Mutating a nanobody against eIF2B subunit alpha

The target is the alpha subunit of translation initiation factor eIF2B from Caenorhabditis elegans, and the binder is a 126-residue nanobody.

Target sequence: MVQESIISSFRGKLENDPSKSTSLATVETLLEVLDRSRATTVAEFQNELNQVVAALEKTDYSSTSIRSAADLFTRFTSLAPAALLDQEDFSQVLDLYRQRARSFIKNVRGSRAKISKCARLFFTHHMNILTHSYSKVVLETILDAHKSGYHLHVWVTESQPDASGKLVFEELKKNGVPTTLVLDSCVGYVMERIQAVLVGAEGVMETGGIINKIGTVNVCIIAKSRHVPVYVCAETIKFVREFPLNQADIPQEFKYRTSVIERNNLELEHPDVDYTAPEFLTLIITDVGAMKPEAVGEELIKMYI

Starting nanobody: QVQLQESGGGLVQAGGSLRLSCTTSGRTFSSYAMSWFRQAPGEEREFVGAISWSGGSTYYADSVKGRFTISRDNAKNTFYLQMNSLKTEDTAVYYCAADTRYYSGEFLDSTEYDYWGQGTQVTVSS

In silico complex, binder last:
């Protein structure tokens, strides 16, 4: 079935690249739908997109991130001059949408380079950095600083249970970055040697807090207790209109796989993510600049106007 | 919503000094990079200087370097411009501006700022 093919493609994007955000995978998948579309009206195309988004939301991935990314994709790609919308040949409208969608995705993909450039301002020579989980943007940022001549030592947590930190450790070692792999329980043990914590985010909340891989809140609490700055590297496509106050407020779709929720198997408190309140974060380094957590709400307003 | 209010403008003789203040409403003053701009009659707005949210980094236009000093007091939600050795060319309406982003590399461009004050007139007589 066409929807099953699209869902398989979406899962493949995320399974083949552990650092790829649900948001980026969503917009790449919607581009595939747009490329295949034979819609003859705006309404027909919107219905086609809505059906695909609904199918993606039934996967084990965050429905909030999927919906938010789909809304941004639609707003950026579907604006067309009124004169063009009057044409009998809707294929010209679809071609304009395809052109805009490719430009949008190119800009989203370029976000990591902008973040790496901005983050360079916060590195010093001979700096000990602690990172948790696998984040492509954090990895790229560290490698950029290393290539720019910074003498870093990177402390990488294992990030159990998925052990994605071992992937970060191997990649940094391959590129000649001095790196130490540590147990997640060793964060307090090593923090006094650390000058900065550098983490990614699965989502940046309207309050300026983050949702990220389980264990992130522990790292950030310990860093705050030792007066170690916490820098979050995140693309603005990861900004979401959510307002959690505590761990219980995290949408279940972020915490647990859909299969866990459907089987009512929530007796095991093995969430995939946690929430870190903005008070434990120093800066969010984004493709539009570095900002205090408190400024995220204003940036979201700009994005959704 | 952030509201900015300048004060401290007025008439001063060339070679004199003047201190401008910019106060903000709300409790998130420490979250904004702050800048001063000025506009002489018939001219475009001109960047004067900027300060990071922490006060650790300051930036000045070449025309004012060494004469003007920018500072902030986050406890009082106040952003200052100390102007020394004033020249008649410094006559302008001075505006404070706030940016929700800490650093974009584009702080010289007035279009990068979300919030503006009403302005305060500074007149330097010879």
């Amino acid at each position: 079935m066409v929807q099953e093919s699209i869902i398989s493609s979406f899962r493949g994007k995320l399974e083949n690249d552990p650092s790829k955000s649900t948001s980026l995978a969503t917009v790449e998948t919607l581009l595939e739908v747009l490329d295949r579309s034979r819609a003859t009206t705006v309404a027909e195309f919107q219905n086609e997109l809505n059906q695909v988004v609904a199918a993606l939301e039934k996967t084990d991935y965050s429905s909030t991130s999927i919906r938010s990314a789909a809304d941004l994709f639609t707003r950026f790609t579907s604006l067309a001059p009124a004169a063009l919308l009057d044409q009998e040949d809707f294929s010209q409208v679809l071609d304009l949408y395809r052109q805009r969608a490719r430009s949008f995705i190119k800009n989203v993909r370029g976000s990591r380079a902008k973040i790496s450039k901005c983050a360079r301002l916060f590195f010093t020579h001979h700096m000990n950095i602690l990172t948790h989980s696998y984040s492509k943007v954090v990895l790229e940022t560290i490698l950029d600083a290393h290539k720019s001549g910074y003498h870093l030592h990177v402390w990488v947590t294992e990030s159990q249970p998925d052990a994605s930190g071992k992937l970060v450790f191997e990649e940094l070692k391959k590129n000649g970055v001095p790196t130490t792999l540590v147990l997640d329980s060793c964060v307090g043990y090593v923090m006094e040697r650390i000058q900065a914590v550098l983490v990614g985010a699965e989502g940046v909340m309207e309050t300026g807090g983050i949702i990220n891989k389980i264990g992130t809140v522990n790292v950030c609490i310990i860093a705050k207790s030792r007066h170690v700055p916490v820098y979050v590297c995140a693309e603005t496509i990861k900004f979401v209109r959510e307002f959690p106050l505590n761990q219980a407020d995290i949408p279940q779709e972020f915490k647990y796989r859909t299969s866990v929720i459907e089987r009512n198997n929530l007796e095991l408190e093995h969430p995939d993510v946690d929430y870190t309140a903005p008070e434990f974060l120093t800066l969010i380094i984004t493709d539009v600049g570095a900002m205090k957590p408190e400024a995220v709400g204003e940036e979201l307003i700009k994005m959704y106007i | 919503q952030v509201q900015l209010q300048e004060s401290g403008g007025g008439l001063v003789q060339a070679g004199g000094s003047l201190r401008l203040s910019c106060t903000t409403s709300g409790r998130t003053f420490s979250s904004y990079a702050m800048s001063w701009f000025r506009q002489a009659p018939g001219e475009e707005r001109e960047f004067v200087g900027a300060i990071s949210w922490s006060g650790g980094s300051t930036y000045y236009a070449d025309s004012v370097k060494g004469r003007f000093t920018i500072s902030r007091d986050n406890a009082k939600n106040t952003f200052y411009l100390q102007m020394n050795s004033l020249k008649t060319e410094d006559t302008a309406v001075y505006y404070c501006a706030a940016d929700t982003r800490y650093y974009s590399g584009e702080f010289l461009d007035s279009t990068e700022y979300d919030y503006w004050g009403q302005g305060t007139q500074v007149t330097v007589s010879s």

The target site includes a helical stretch bearing Lys114, Lys117, Cys118, Leu121 and Phe122, the strand residues Leu283 and Thr286, a loop from Asp287 to Lys292, and a further helical stretch bearing Glu299 and Lys302.

Every gain, loss or lack of change described here, like every structure, is computed rather than measured. Numbering is sequential along each chain, and CDR1, CDR2 and CDR3 are the nanobody's binding loops. Each mutant is made from the parent, meaning the best design so far, and compared with it.

1. Problem: The starting nanobody has no reliable modelled position on the target. What happens on changing its Met34 to Phe in CDR1, Tyr59 to Asp in CDR2 and Phe107 to Tyr in CDR3? Solution: The predicted effect is neutral, with both designs equally poor. Neither can be placed with confidence, so there are no contacts to compare, and the parent stays.

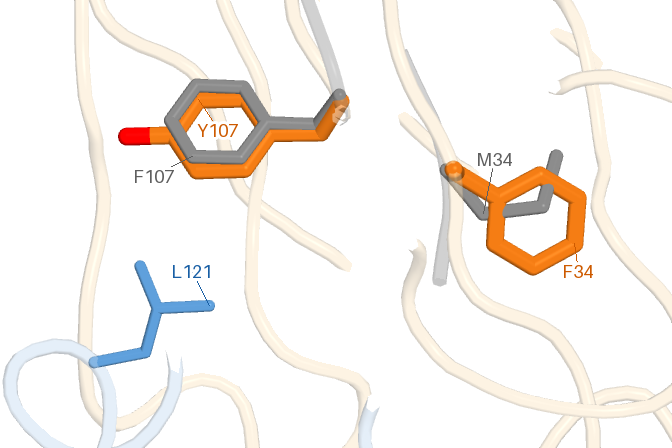
Phe107 to Tyr and Met34 to Phe with target Leu121, the parent overlaid on the mutant's pose, showing old side chains in gray, new ones in orange and target residues in blue. Here and below, any dashes link polar atoms that lie close in one sampled model; a bond that most other predictions lack is treated as absent in the text.

2. Problem: What if Met34 to Phe and Tyr59 to Asp come instead with Ser57 to Tyr in CDR2? Solution: Predicted affinity is unchanged and still poor. This combination also yields no dependable binding arrangement, and the starting design remains the parent.

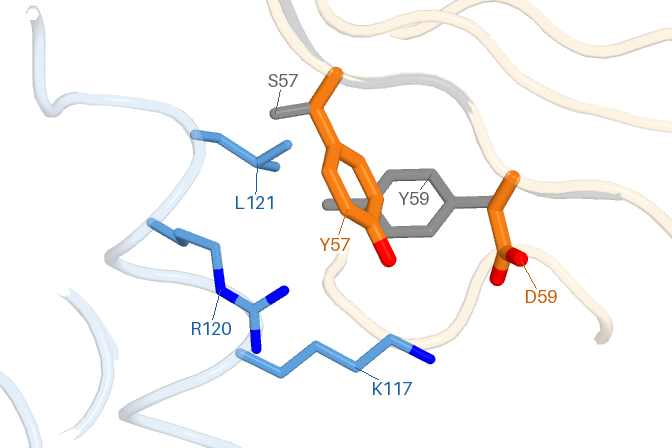
Tyr59 to Asp and Ser57 to Tyr, the parent overlaid on the mutant's pose, with target Lys117, Arg120 and Leu121.

3. Problem: How does Tyr59 to Asp fare when paired with Tyr102 to Phe in CDR3? Solution: Predicted affinity increases greatly, and this mutant becomes the parent. A defined interface appears, with binder Phe102 resting against target Leu121 and Phe122 and forming a backbone-to-backbone hydrogen bond with target Ala290. Binder Asp59 also lies against Leu121. Removing a hydroxyl plausibly suits this hydrophobic patch, and Asp59 did not rescue the earlier mutants, but neither mutation is tested alone.

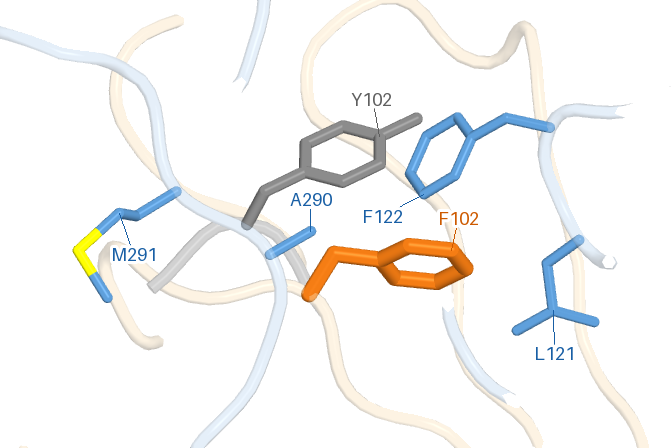
Tyr102 to Phe with target Leu121, Phe122, Ala290 and Met291.

4. Problem: What follows from Met34 to Phe together with Phe102 to Tyr and Ser104 to Leu in CDR3? Solution: The mutant comes out far behind in the prediction and is dropped. In the parent, Met34 has no consistent target contact, Phe102 covers the hydrophobic patch, and Ser104 grazes target Cys118 and Leu121. The mutant has no trustworthy placement, so contacts cannot show which mutation is responsible.

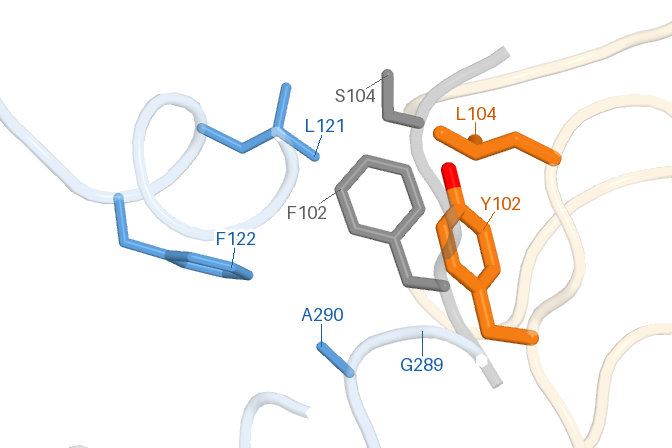
Phe102 to Tyr and Ser104 to Leu with target Leu121, Phe122, Gly289 and Ala290.

5. Problem: Suppose Met34 to Phe and Phe102 to Tyr are joined by Glu106 to Asp in CDR3. What is the effect? Solution: The predicted effect is strongly negative, and the parent stands. Its Glu106 lies along target Lys117 and forms a salt bridge with it, whereas the mutant's position is uncertain. The shorter Asp might reach that lysine less easily, but mutant 4 shares the other two mutations and also falls far behind.

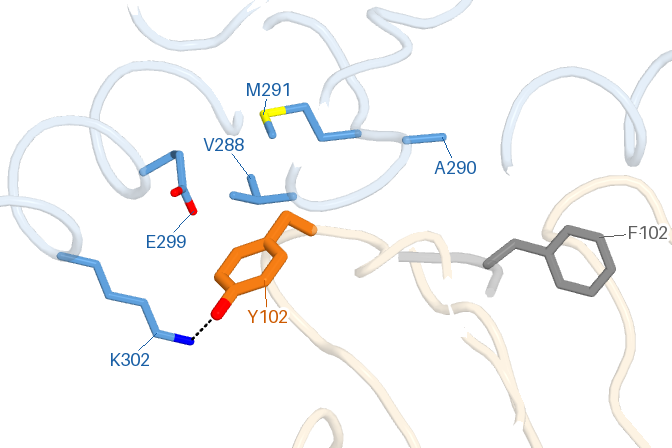
Phe102 to Tyr, the parent overlaid on the mutant's pose, with target Val288, Ala290, Met291, Glu299 and Lys302.

6. Problem: How does a mutant with Met34 to Phe and the adjacent CDR3 mutations Phe102 to Tyr, Tyr103 to Phe and Ser104 to Pro compare? Solution: It comes out ahead in the prediction, and all four mutations are carried forward. Binder Pro104 sits against target Cys118 and Leu121, which serine only grazed. Tyr102 keeps the contacts of Phe102, and Phe34 makes no steady contact. Binder Tyr103 had hydrogen-bonded to the backbone of target Asp287 and leaned on Val288 and Gly289, whereas Phe103 merely brushes Leu121 and Val288. Binder Arg101 also loses its packing against Val288. Proline may outweigh these losses by adding nonpolar contact and stiffening the loop, though its contribution is not isolated.

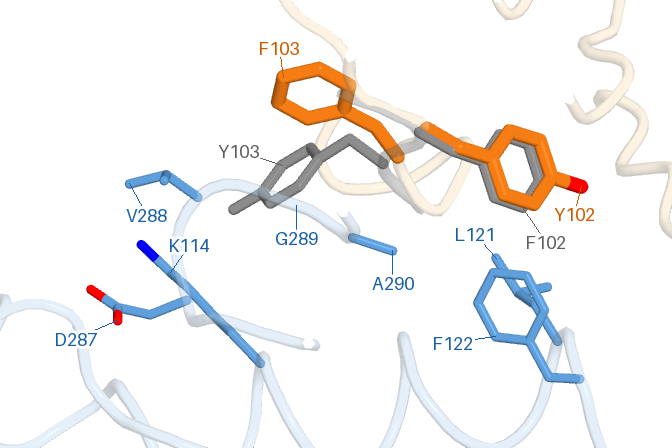
Phe102 to Tyr and Tyr103 to Phe with target Lys114, Leu121, Phe122 and Asp287 through Ala290.

7. Problem: What results from Tyr102 to Phe, Phe103 to Tyr and Pro104 to Ser, with Phe34 left in place? Solution: Predicted affinity decreases, so the parent is kept. Binder position 102 makes the same contacts with either ring. Tyr103 now meets target Cys118 and binder Arg101 regains its packing against Val288, but Ser104 holds no steady contact where proline covered Cys118 and Leu121. This suggests that the advantage of mutant 6 depends on its CDR3 mutations.

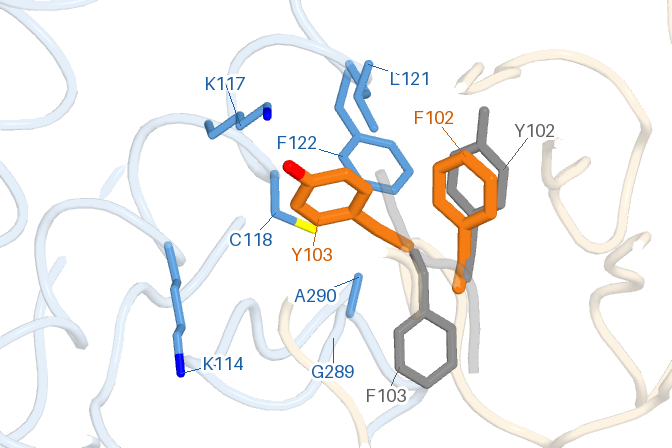
Tyr102 to Phe and Phe103 to Tyr with target residues including Cys118, Leu121, Phe122 and Ala290.

8. Problem: What does Thr58 to Ile in CDR2 do alongside Phe103 to Tyr and Pro104 to Ser? Solution: The predicted effect is large and negative, and the mutant is set aside. Its placement on the target is unresolved. Since the parent's Thr58 has no lasting target contact, the CDR3 mutations, which remove the proline, are the likelier cause.

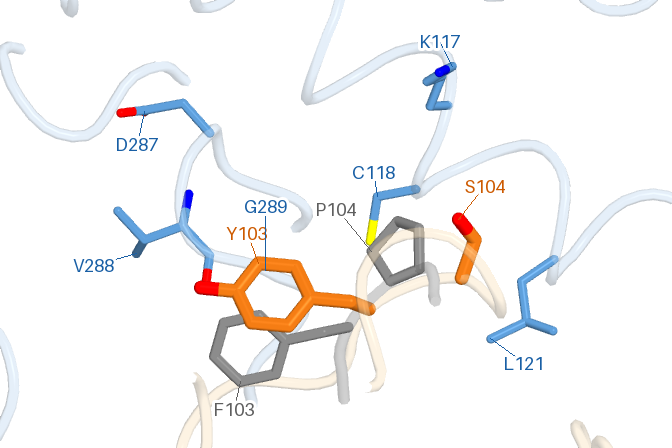
Phe103 to Tyr and Pro104 to Ser with target Lys117, Cys118, Leu121 and Asp287 through Gly289.

9. Problem: What is the effect of Ser30 to Trp alone, in CDR1? Solution: The two designs come out about level in the prediction, and the parent stays. A backbone hydrogen bond from binder Ser30 to target Lys292 gives way to a glancing contact. Elsewhere, binder Phe103, Pro104 and Phe107 gain packing against target Gly289, Lys117 and Cys118 respectively, and binder Arg101 is no longer near the like-charged Lys302. These shifts may offset the lost bond, but the large ring itself finds little to cover.

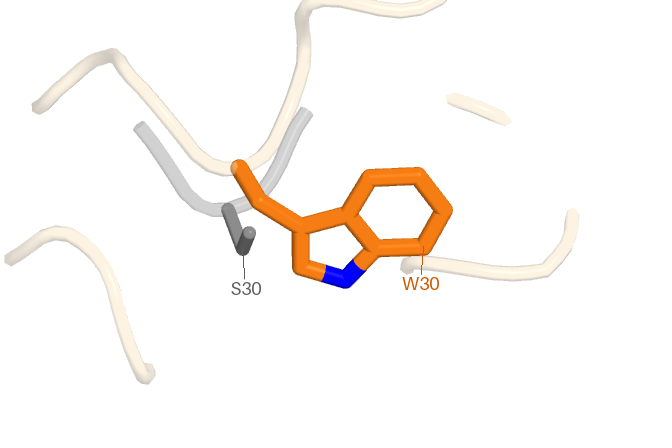
Ser30 to Trp, with no target residue near enough to be drawn.

10. Problem: How do Phe103 to Tyr, Pro104 to Ser and Phe107 to Trp fare together in CDR3? Solution: Predicted affinity decreases sharply, and none is kept. The parent's Phe107 rests against target Lys114 and Lys117, while the mutant lacks a credible binding geometry. Tryptophan may be too bulky there, but mutant 8 suffers similarly with the same mutations at 103 and 104 and with Phe107 intact.

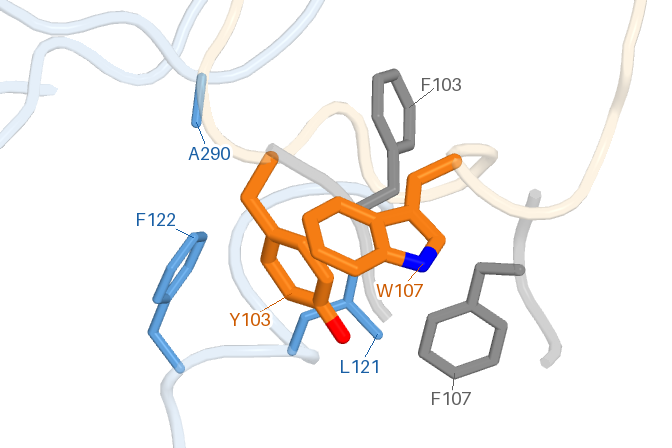
Phe107 to Trp and Phe103 to Tyr, the parent overlaid on the mutant's pose, with target Leu121, Phe122 and Ala290.

11. Problem: What about Phe103 to Tyr with Pro104 to Val? Solution: In the prediction this mutant falls far behind the parent, which is retained. No dependable interface remains. Valine is nonpolar and close to proline in size, but does not lock the backbone in a ring. Loop shape may therefore matter, although the hydroxyl restored at binder position 103 could equally be responsible.

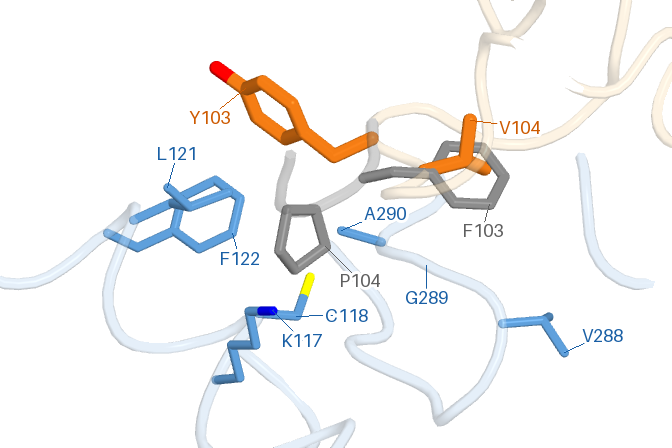
Phe103 to Tyr and Pro104 to Val with target residues including Cys118, Leu121, Val288 and Gly289.

12. Problem: What happens with Ser31 to Asp in CDR1 and Ser54 to Tyr in CDR2? Solution: The predicted effect is positive, making this mutant the parent. Binder Asp31 only skims target Lys292, as serine did, and Tyr54 adds a light touch on that lysine where Ser54 had no steady contact. In CDR3, Arg101, Phe103 and Phe107 gain packing against target Val288, Gly289 and Cys118 respectively. A negative charge and an aromatic ring both suit a nearby lysine, but such faint contacts explain the gain only in part, and neither mutation can take sole credit.

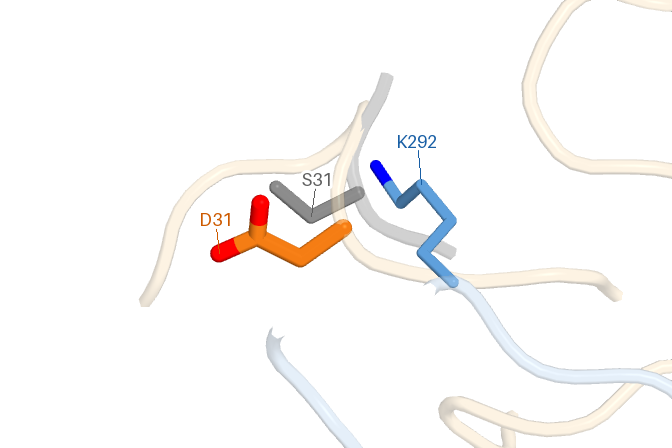
Ser31 to Asp with target Lys292.

13. Problem: How does CDR3 respond to Phe107 to His, Thr111 to Ser and Asp114 to Gln? Solution: There is a large decrease in predicted affinity, so the parent stays. Its Phe107 nestles among target Lys114, Cys118, Asp287, Val288 and Gly289, its Thr111 brushes Val288, and its Asp114 forms a salt bridge with target Lys302. The mutant cannot be positioned reliably. Histidine is smaller and more polar than phenylalanine, and glutamine lacks the charge for a salt bridge, so either could contribute.

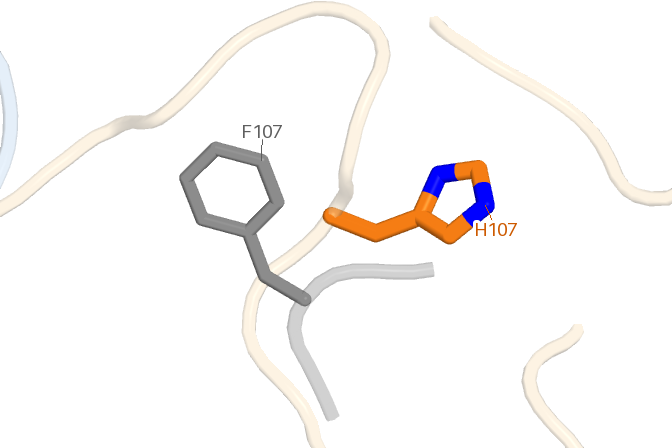
Phe107 to His, the parent overlaid on the mutant's pose, with no target residue near enough to be drawn.

14. Problem: What does the single CDR3 mutation Arg101 to Met do? Solution: The mutant comes out far behind in the prediction and is discarded. Binder Arg101 hydrogen-bonds to the backbone of target Val288, lies against Val288 and Met291, and forms a salt bridge with Glu299. With methionine, no convincing complex is modelled. Methionine offers a long nonpolar chain without arginine's charged, hydrogen-bonding tip, which suggests that the tip is worth more than any repulsion from nearby target Lys302 costs.

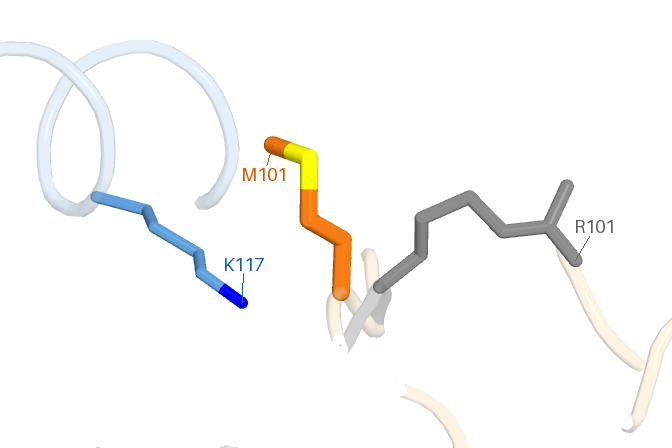
Arg101 to Met, the parent overlaid on the mutant's pose, with target Lys117.

The best design overall is mutant 12, which has a confidently modelled interface and is far ahead of the start in the prediction. It carries Ser31 to Asp, Met34 to Phe, Ser54 to Tyr, Tyr59 to Asp, Tyr103 to Phe and Ser104 to Pro.

Final nanobody: QVQLQESGGGLVQAGGSLRLSCTTSGRTFSDYAFSWFRQAPGEEREFVGAISWYGGSTDYADSVKGRFTISRDNAKNTFYLQMNSLKTEDTAVYYCAADTRYFPGEFLDSTEYDYWGQGTQVTVSS

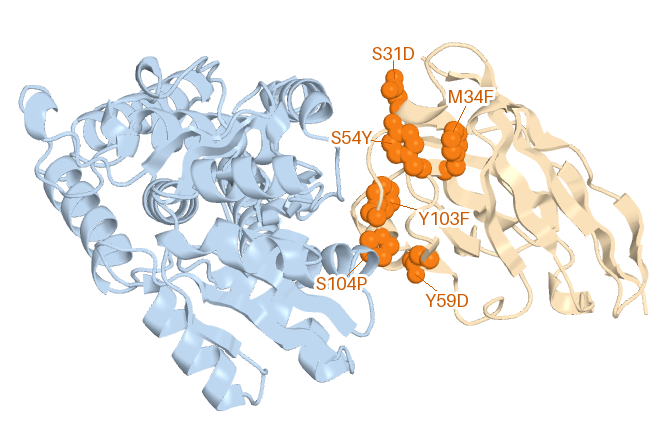
The whole final complex, with the target pale blue, the binder pale orange and side chains that differ from the start as orange spheres.

Against this target, the predictions favor a CDR3 with a largely nonpolar center. That means an aromatic ring at binder position 102 against target Leu121 and Phe122, with its backbone bonded to Ala290, followed by Phe103 against Gly289 and Pro104 against Cys118 and Leu121. Binder Phe107 spans the target's helix and loop. Charged residues flank this center: binder Arg101, the only residue whose importance a single mutation shows, pairs with target Glu299, and binder Asp114 pairs with target Lys302.

In CDR2, the favored design has Trp53 covering target Phe122, Leu283 and Ala290 through Lys292, though no mutant tests it, with binder Ser57 and Asp59 at target Leu121. Binder Asp31 and Tyr54 are favored as a pair near target Lys292, while tryptophan at binder position 30 brings no net benefit.

The predictions disfavor replacing binder Arg101 with methionine, or changing Phe107, Thr111 and Asp114 together as in mutant 13. They also disfavor tyrosine at both 102 and 103 without Pro104, since no design with that combination has a reliable modelled interface.